A tryptophan, set in a β-strand, is the landmark of this site on the CRISPR-associated protein Cas2 from Clostridium. The binder is a nanobody (VHH) of 120 residues.

Target sequence, possibly a single domain of the protein: MNVYLITYHLDHHQHDENDNLSRKIKSLGSWGHVMPSAWIVTTSMTSEEIKSSIETVIEANTLFFISKITPDHAGFLHKGALPWISECVNKDSESSDS

Starting nanobody: EVQLAESGGGLVEPGGSLRLSCAASGRTSGISDLGWGRQAPGKQRELVATIDNDGSTDYVDSVKGRFTISRDNAKNTVYLQMNSLKPEDTAVYYCNAFLRLGGNVSIGSWGQGTQVTVSS

Folding the sequences together gives this model.
């Protein structure tokens, strides 16, 4: 499984595109909608596969970016978001030394 | 984190029935909705049925009248009763949990999946 940040820019008049894009992102795997135009997704897909999938539901000129998330990340988000991102990237559950 | 464990998949003839189960464990207190999705070979995962805390259900048109979702809150378990199965229902079925974290942040978690094969 890989963890990706997906971010994009949609103008306020692109409501249908936003709805379609949100549904598409949710279909890719476990997800966190962490900012209005930013999602974290856990999936076995590659970034190229995600790009192709997103392109089926957006206009040709829509800006978006997909990047793999590593343990080296930081931010300021609402409570629970960063711990959840860390759980997705770092599987500390396997390290519960008994 | 929420852990989801699906069971009940298998091979069944067209017109047959299966009952899927999904037990939720771990951080379950934030779950607002439970559901089922499926992914057929070569297709995108699609949400099939959902049930909220109030017991309200929603289904995609292709399964209405054939599939029934239910939940047991005491066991944190969601069920999908699948009747009148068709070959087109062949897919890996995934359990889904939706959590709200505040500040418009939300999380959707999927399980590992259970295979359902409908074949004559």
């Amino acid at each position: 499984m890989n963890v990706y940040l997906i971010t994009y820019h949609l103008d306020h008049h692109q409501h249908d595109e936003n709805d379609n894009l949100s549904r598409k992102i949710k279909s890719l795997g476990s997800w966190g909608h962490v900012m209005p135009s930013a999602w974290i997704v856990t999936t076995s897909m590659t970034s190229e596969e995600i790009k192709s999938s997103i392109e089926t539901v957006i206009e040709a000129n829509t800006l978006f970016f997909i990047s793999k998330i590593t343990p080296d990340h930081a931010g300021f988000l609402h409570k629970g978001a960063l711990p959840w991102i860390s759980e997705c990237v770092n599987k500390d559950s396997e390290s519960s030394d008994s | 984190e929420v852990q989801l464990a699906e069971s009940g998949g298998g091979l069944v003839e067209p017109g047959g029935s299966l009952r899927l189960s999904c037990a939720a464990s771990g951080r379950t207190s934030g779950i607002s909705d439970l559901g089922w999705g499926r992914q057929a070979p070569g297709k995108q995962r699609e949400l099939v049925a959902t049930i909220d805390n109030d017991g309200s259900t929603d289904y995609v048109d292709s399964v209405k009248g054939r599939f029934t979702i239910s939940r047991d809150n005491a066991k944190n378990t969601v069920y999908l009763q699948m009747n009148s199965l068709k070959p087109e229902d062949t897919a890996v079925y995934y359990c889904n949990a939706f959590l709200r974290l505040g500040g418009n942040v939300s999380i959707g978690s999927w399980g590992q999946g259970t295979q359902v094969t409908v074949s004559s």

All structures and binding outcomes here are computed predictions, not assay results. Numbering runs sequentially along each chain and follows no antibody scheme.

At the start, the binder's CDR3 lies along that strand, with Ser106 and Gly108 making backbone-to-backbone hydrogen bonds to target His33 and Trp31, respectively. Binder Phe98 rests on Trp31, while Leu101, Val105 and Ile107 reach the target segment from His78 to Trp84. Framework residues Gln44 and Trp110 add hydrogen bonds. Each trial mutates the parent, meaning the best design so far.

## Trial 1: position 106

With p.Ser106Arg in CDR3, the design comes out behind the parent in the prediction. Ser106 sits against target Trp31 while pairing with the His33 backbone. The mutant has no reliable pose, so it is only an inference that a long, charged side chain fits badly beside this pairing.

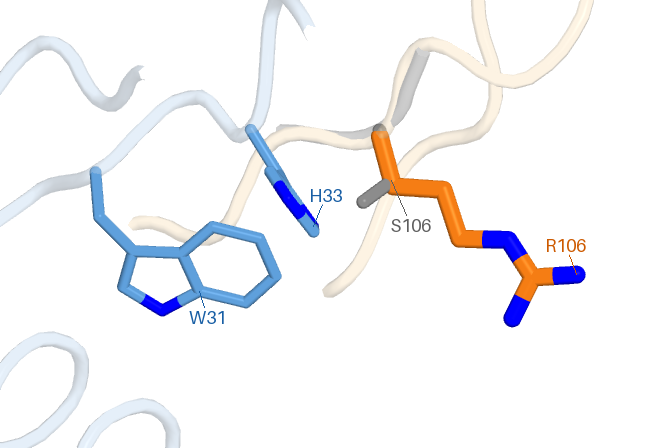
The p.Ser106Arg mutation beside target Trp31 and His33, with the old side chain gray, the new one orange and target residues blue. The close-ups each come from a single predicted structure, whose polar contacts are dashed; some don't hold up in repeat predictions, and the text doesn't count them.

## Trial 2: position 103

The CDR3 mutation p.Gly103Arg gives a poorer predicted binder. Gly103 only grazes target His78, and the mutant cannot be placed with confidence. With so little contact to lose, the cost may lie in loop shape.

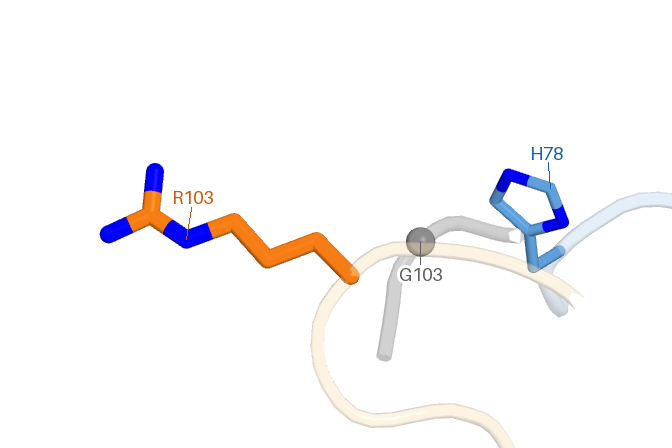
The p.Gly103Arg mutation near target His78.

## Trial 3: positions 106 and 107

Together, p.Ser106Leu and p.Ile107Ser fall behind in the prediction. The first adds bulk beside target Trp31, and the second removes a hydrophobic side chain that lies against target Trp84. Either could hurt, and there is no dependable pose to inspect.

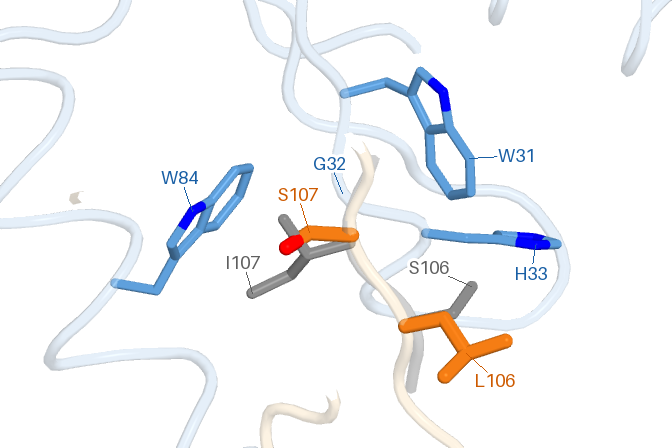
Mutations p.Ser106Leu and p.Ile107Ser with target Trp31, Gly32, His33 and Trp84.

## Trial 4: position 103

The p.Gly103Leu variant is a poorer predicted binder, so the starting design remains the parent. Its placement is too uncertain to say what replaces the glancing contact with target His78. Both a charged and a hydrophobic residue lose here, which suggests a problem of bulk or backbone preference more than charge.

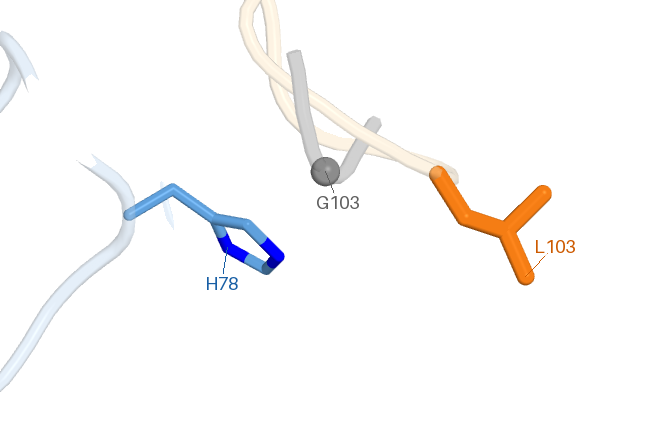
The p.Gly103Leu mutation near target His78.

## Trial 5: position 105

In CDR3, p.Val105Phe comes out ahead in the prediction and becomes the parent. Valine touches target Val34 and His78. Phenylalanine keeps Val34 and reaches Gly80, Ala81 and Trp84, so the larger ring plausibly fills the nonpolar space between the target's strand and helix. Elsewhere, binder Glu1 gains a salt bridge to target Lys91, and binder Leu101 loses contact with Gly80.

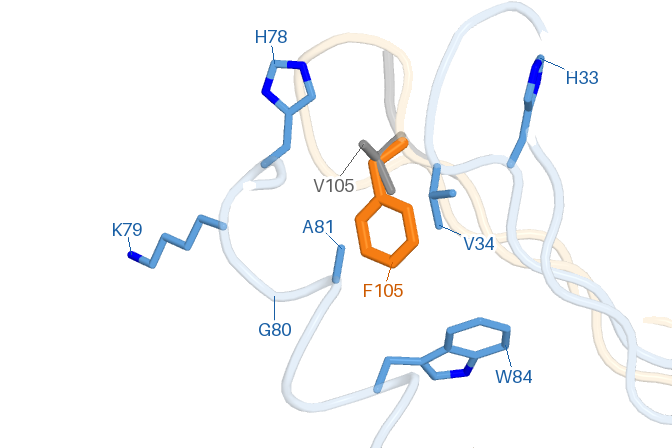
The p.Val105Phe mutation among target Val34, His78, Gly80, Ala81 and Trp84.

## Trial 6: positions 107 and 108

Combining p.Ile107Phe and p.Gly108Lys makes a far poorer predicted binder. In the parent, Ile107 contacts target Trp84 and Gly108 pairs with the backbone of target Trp31. No trustworthy pose emerges for the mutant. Added bulk may disturb the strand pairing, though neither mutation can be singled out.

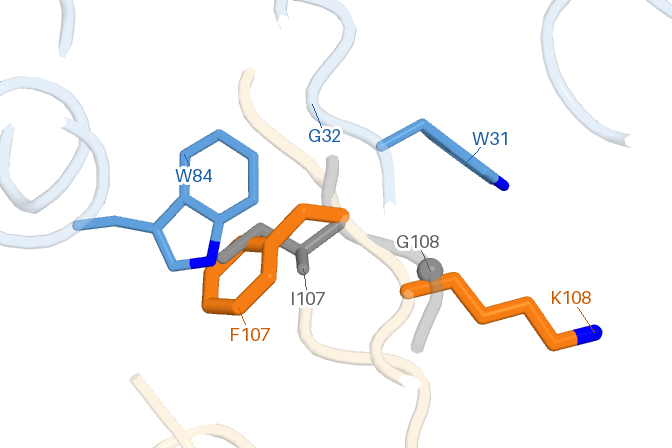
Mutations p.Ile107Phe and p.Gly108Lys with target Trp31, Gly32 and Trp84.

## Trial 7: positions 107 and 109

The CDR3 pair p.Ile107Val and p.Ser109Tyr yields a better predicted binder, and both are carried forward. Val107 retains the contact with target Trp84 and adds target Gly32. Where Ser109 merely brushes target Ser30, the longer Tyr109 hydrogen-bonds to Trp84.

Binder Leu101, Asn104 and Phe105 also gain contacts, with target Trp84, His78 and Gly32 respectively. The loop seems to settle more closely, but the credit belongs to the pair.

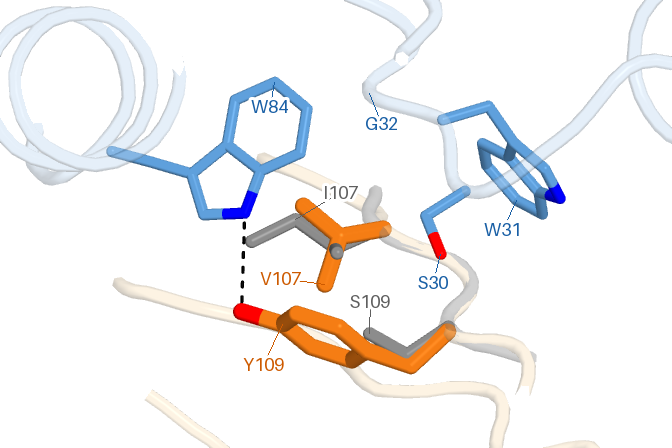
Mutations p.Ile107Val and p.Ser109Tyr with target Ser30, Trp31, Gly32 and Trp84.

## Trial 8: positions 102 and 105

With p.Gly102Ser and p.Phe105Leu, the design lands far behind in the prediction. Position 102 stays at the margin, near target Lys79. The parent's Phe105 spans target Gly32, His33, Val34, Gly80, Ala81 and Trp84, whereas leucine keeps only Val34 and Ala81. Binder Leu101 also loses Trp84. Reduced coverage is a likely cause, although Ser102 may contribute.

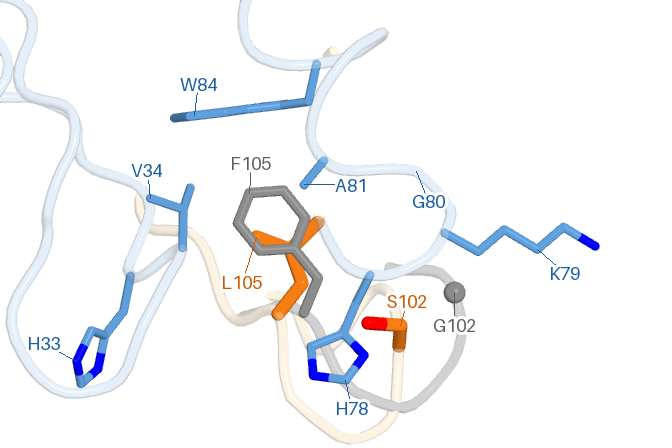
Mutations p.Gly102Ser and p.Phe105Leu with target Val34, His78, Lys79, Ala81 and Trp84.

## Trial 9: positions 104 and 105

Introducing p.Asn104Gly and p.Phe105Thr gives a poorer predicted binder. Position 104 gives up its packing against target His78 and only skims His33. Thr105 meets His78 but lacks the ring's broad reach.

Binder Leu101 trades target Trp84 for Gly80, and new hydrogen bonds involving backbone link binder Gly103 to His78 and binder Glu1 to target Glu87. These apparently do not make up for the lost packing.

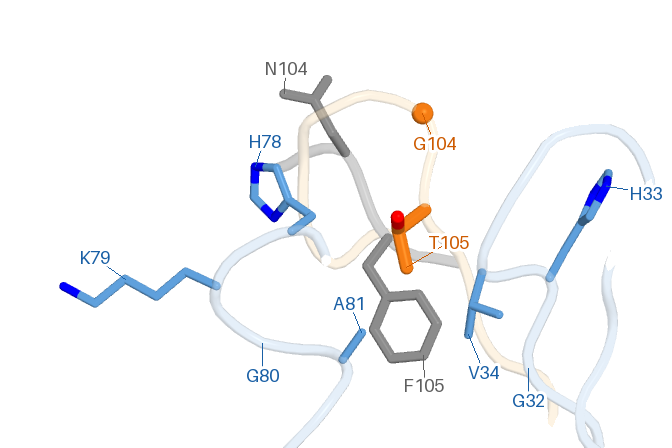
Mutations p.Asn104Gly and p.Phe105Thr with target Gly32, His33, Val34, His78, Gly80 and Ala81.

## Trial 10: positions 101 and 105

The double mutant p.Leu101Tyr, p.Phe105Tyr comes out far behind in the prediction. Both parent residues lean on target Trp84, and the new contacts cannot be read reliably. Burying a hydroxyl at 105 or crowding a ring in at 101 could each be costly.

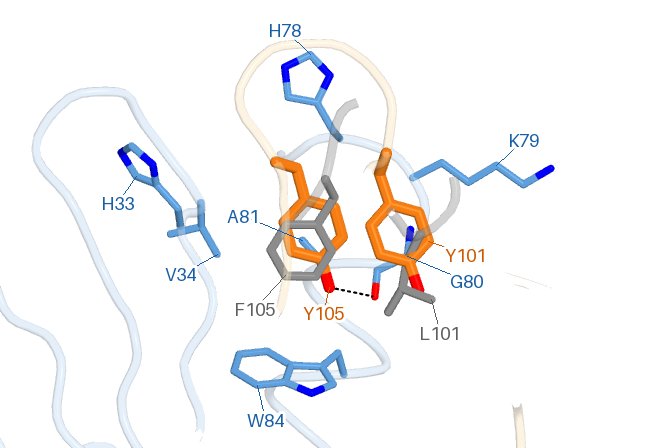
Mutations p.Leu101Tyr and p.Phe105Tyr with target His33, Val34, Gly80, Ala81 and Trp84.

## Trial 11: position 108

On its own, p.Gly108Leu produces a far poorer predicted binder, with no credible docked arrangement. Glycine's lack of a side chain probably lets the binder backbone approach closely enough to hydrogen-bond with target Trp31.

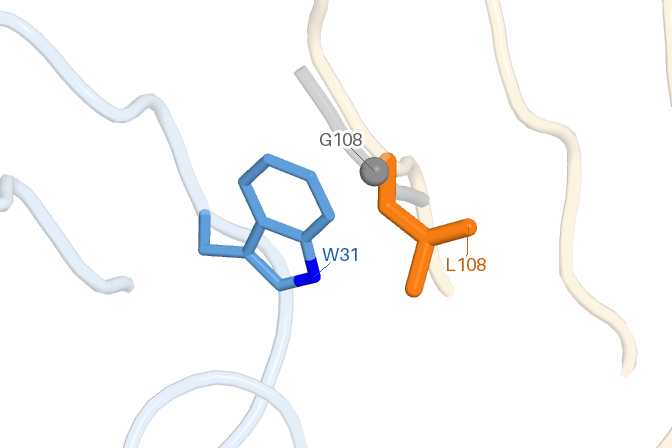
The p.Gly108Leu mutation beside target Trp31.

## Trial 12: positions 103 and 104

Mutations p.Gly103Pro and p.Asn104Leu put the design ahead in the prediction, making it the new parent. Gly103 has no steady contact, and Pro103 just brushes target His78. Asn104 rests on His78, while Leu104 only skims it and target His33, Val34 and Met35. Binder Leu101 loses target Trp84, and Phe105 loses target Gly32 and His33.

These contacts do not explain the gain. Proline may stabilize a useful turn in a way that arginine and leucine at 103 cannot, but it is not tested alone.

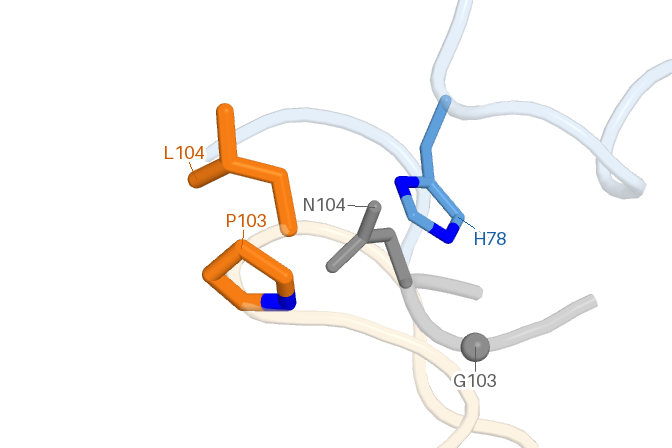
Mutations p.Gly103Pro and p.Asn104Leu near target His78, with the old binder laid onto the new pose.

## Trial 13: position 104

The prediction for p.Leu104Gly is about level with the parent, which is retained. Both residues make only faint contact with target His33, Val34, Met35 and His78. The leucine side chain therefore looks dispensable, and the previous gain more likely reflects adding proline or removing asparagine.

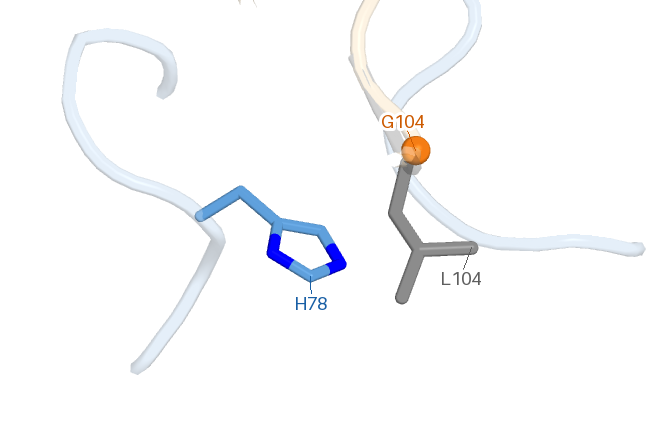
The p.Leu104Gly mutation near target His78.

## Trial 14: position 108

With p.Gly108Asp, the design drops far behind in the prediction. No reliable pose shows whether the backbone bond to target Trp31 survives. Aspartate, leucine and, within a pair, lysine all fare badly here, pointing to a lack of room whatever the charge.

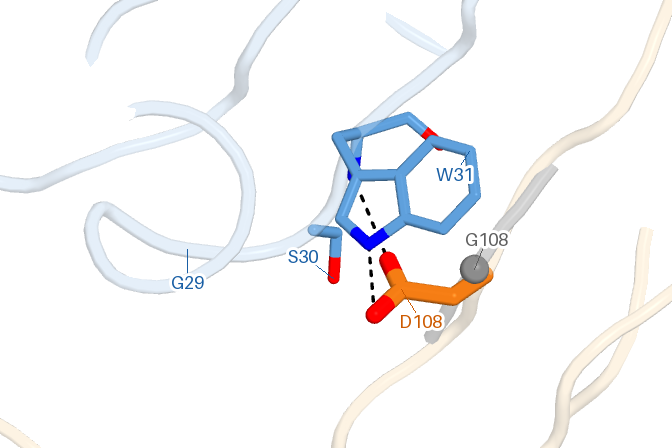
The p.Gly108Asp mutation with target Gly29, Ser30 and Trp31.

## Trial 15: positions 98 and 104

Pairing p.Phe98Glu with p.Leu104Gly leaves predicted binding about unchanged, and the parent stays. Glu98 still lies against target Trp31 and adds a salt bridge to target Lys26, while position 104 remains peripheral.

Among other shifts, binder Gln44 gains a hydrogen bond to target Ser53, but binder Arg27 loses its salt bridge to target Glu87. Gains and losses may cancel.

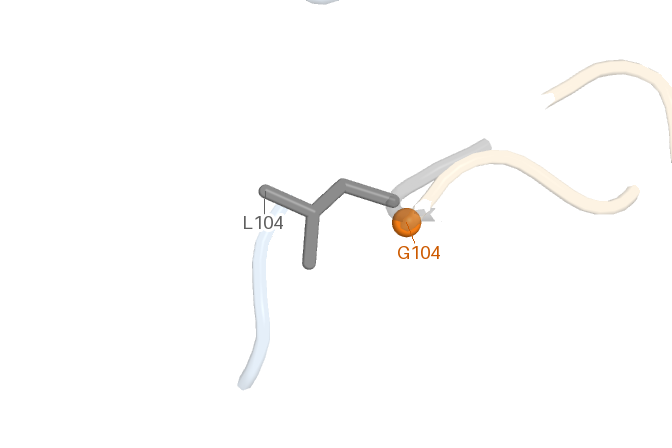
The p.Leu104Gly mutation, with no target residue close enough to be drawn.

## Trial 16: positions 32 and 98

The CDR1 mutation p.Ser32Gly, combined with p.Phe98Glu, gives a poorer predicted binder. Binder position 32 has no steady target contact before or after. Glu98 again touches target Trp31 and bridges to Lys26, and binder Arg27 again loses target Glu87. Since Glu98 is tolerated in trial 15, a more flexible CDR1 may be responsible, though the contacts do not settle it.

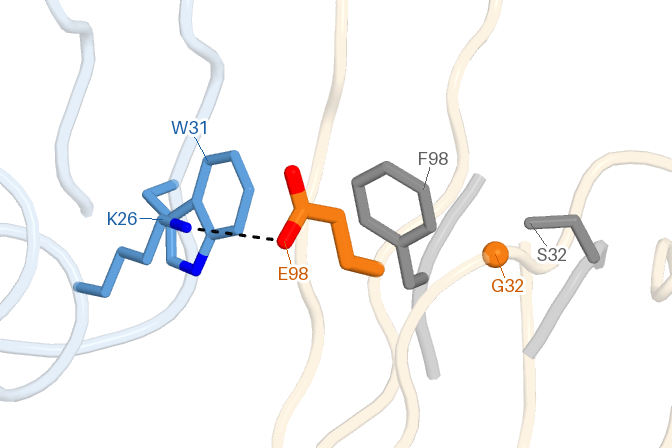
Mutations p.Ser32Gly and p.Phe98Glu with target Lys26 and Trp31.

## The resulting design

The best design is that of trial 12, carrying p.Gly103Pro, p.Asn104Leu, p.Val105Phe, p.Ile107Val and p.Ser109Tyr. It is a far better predicted binder than the start, and its interface is modelled with moderate confidence.

Final nanobody: EVQLAESGGGLVEPGGSLRLSCAASGRTSGISDLGWGRQAPGKQRELVATIDNDGSTDYVDSVKGRFTISRDNAKNTVYLQMNSLKPEDTAVYYCNAFLRLGPLFSVGYWGQGTQVTVSS

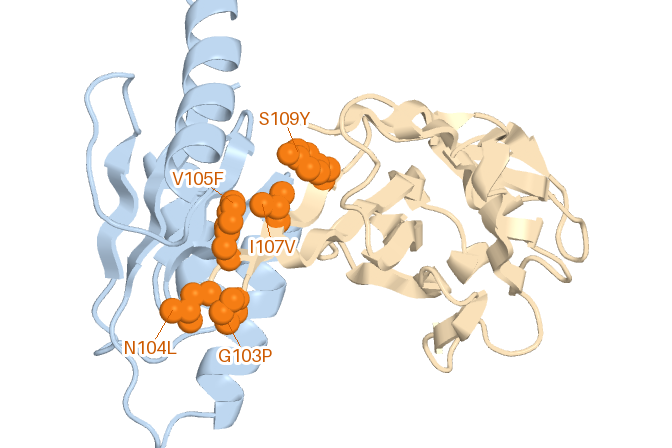
The final complex, with the target pale blue, the binder pale orange and side chains that differ from the start as orange spheres.

## What this target wants

The predictions favor a CDR3 that pairs its backbone with target Trp31 and His33 through small residues, serine at 106 and especially glycine at 108. They also favor phenylalanine at 105, spanning target Val34, His78, Gly80, Ala81 and Trp84, the only improvement traced to a single mutation. A compact hydrophobic Val107 and a hydrogen-bonding Tyr109 are favored together around target Trp84. Proline suits 103 when followed by either leucine or glycine.

Binder position 98 covers target Trp31, and adding a salt bridge there brings no evident predicted benefit. Binder Glu1 and Arg27 form salt bridges to target Lys91 and Glu87, while framework Gln44, Arg45 and Trp110 meet the target between Lys24 and Ser30, though none of these is tested by mutation.

The predictions argue against side chains at 108, bulk at 106, and arginine or leucine at 103. They also caution against leucine, threonine or tyrosine in place of Phe105, although each of those appears only alongside a second mutation.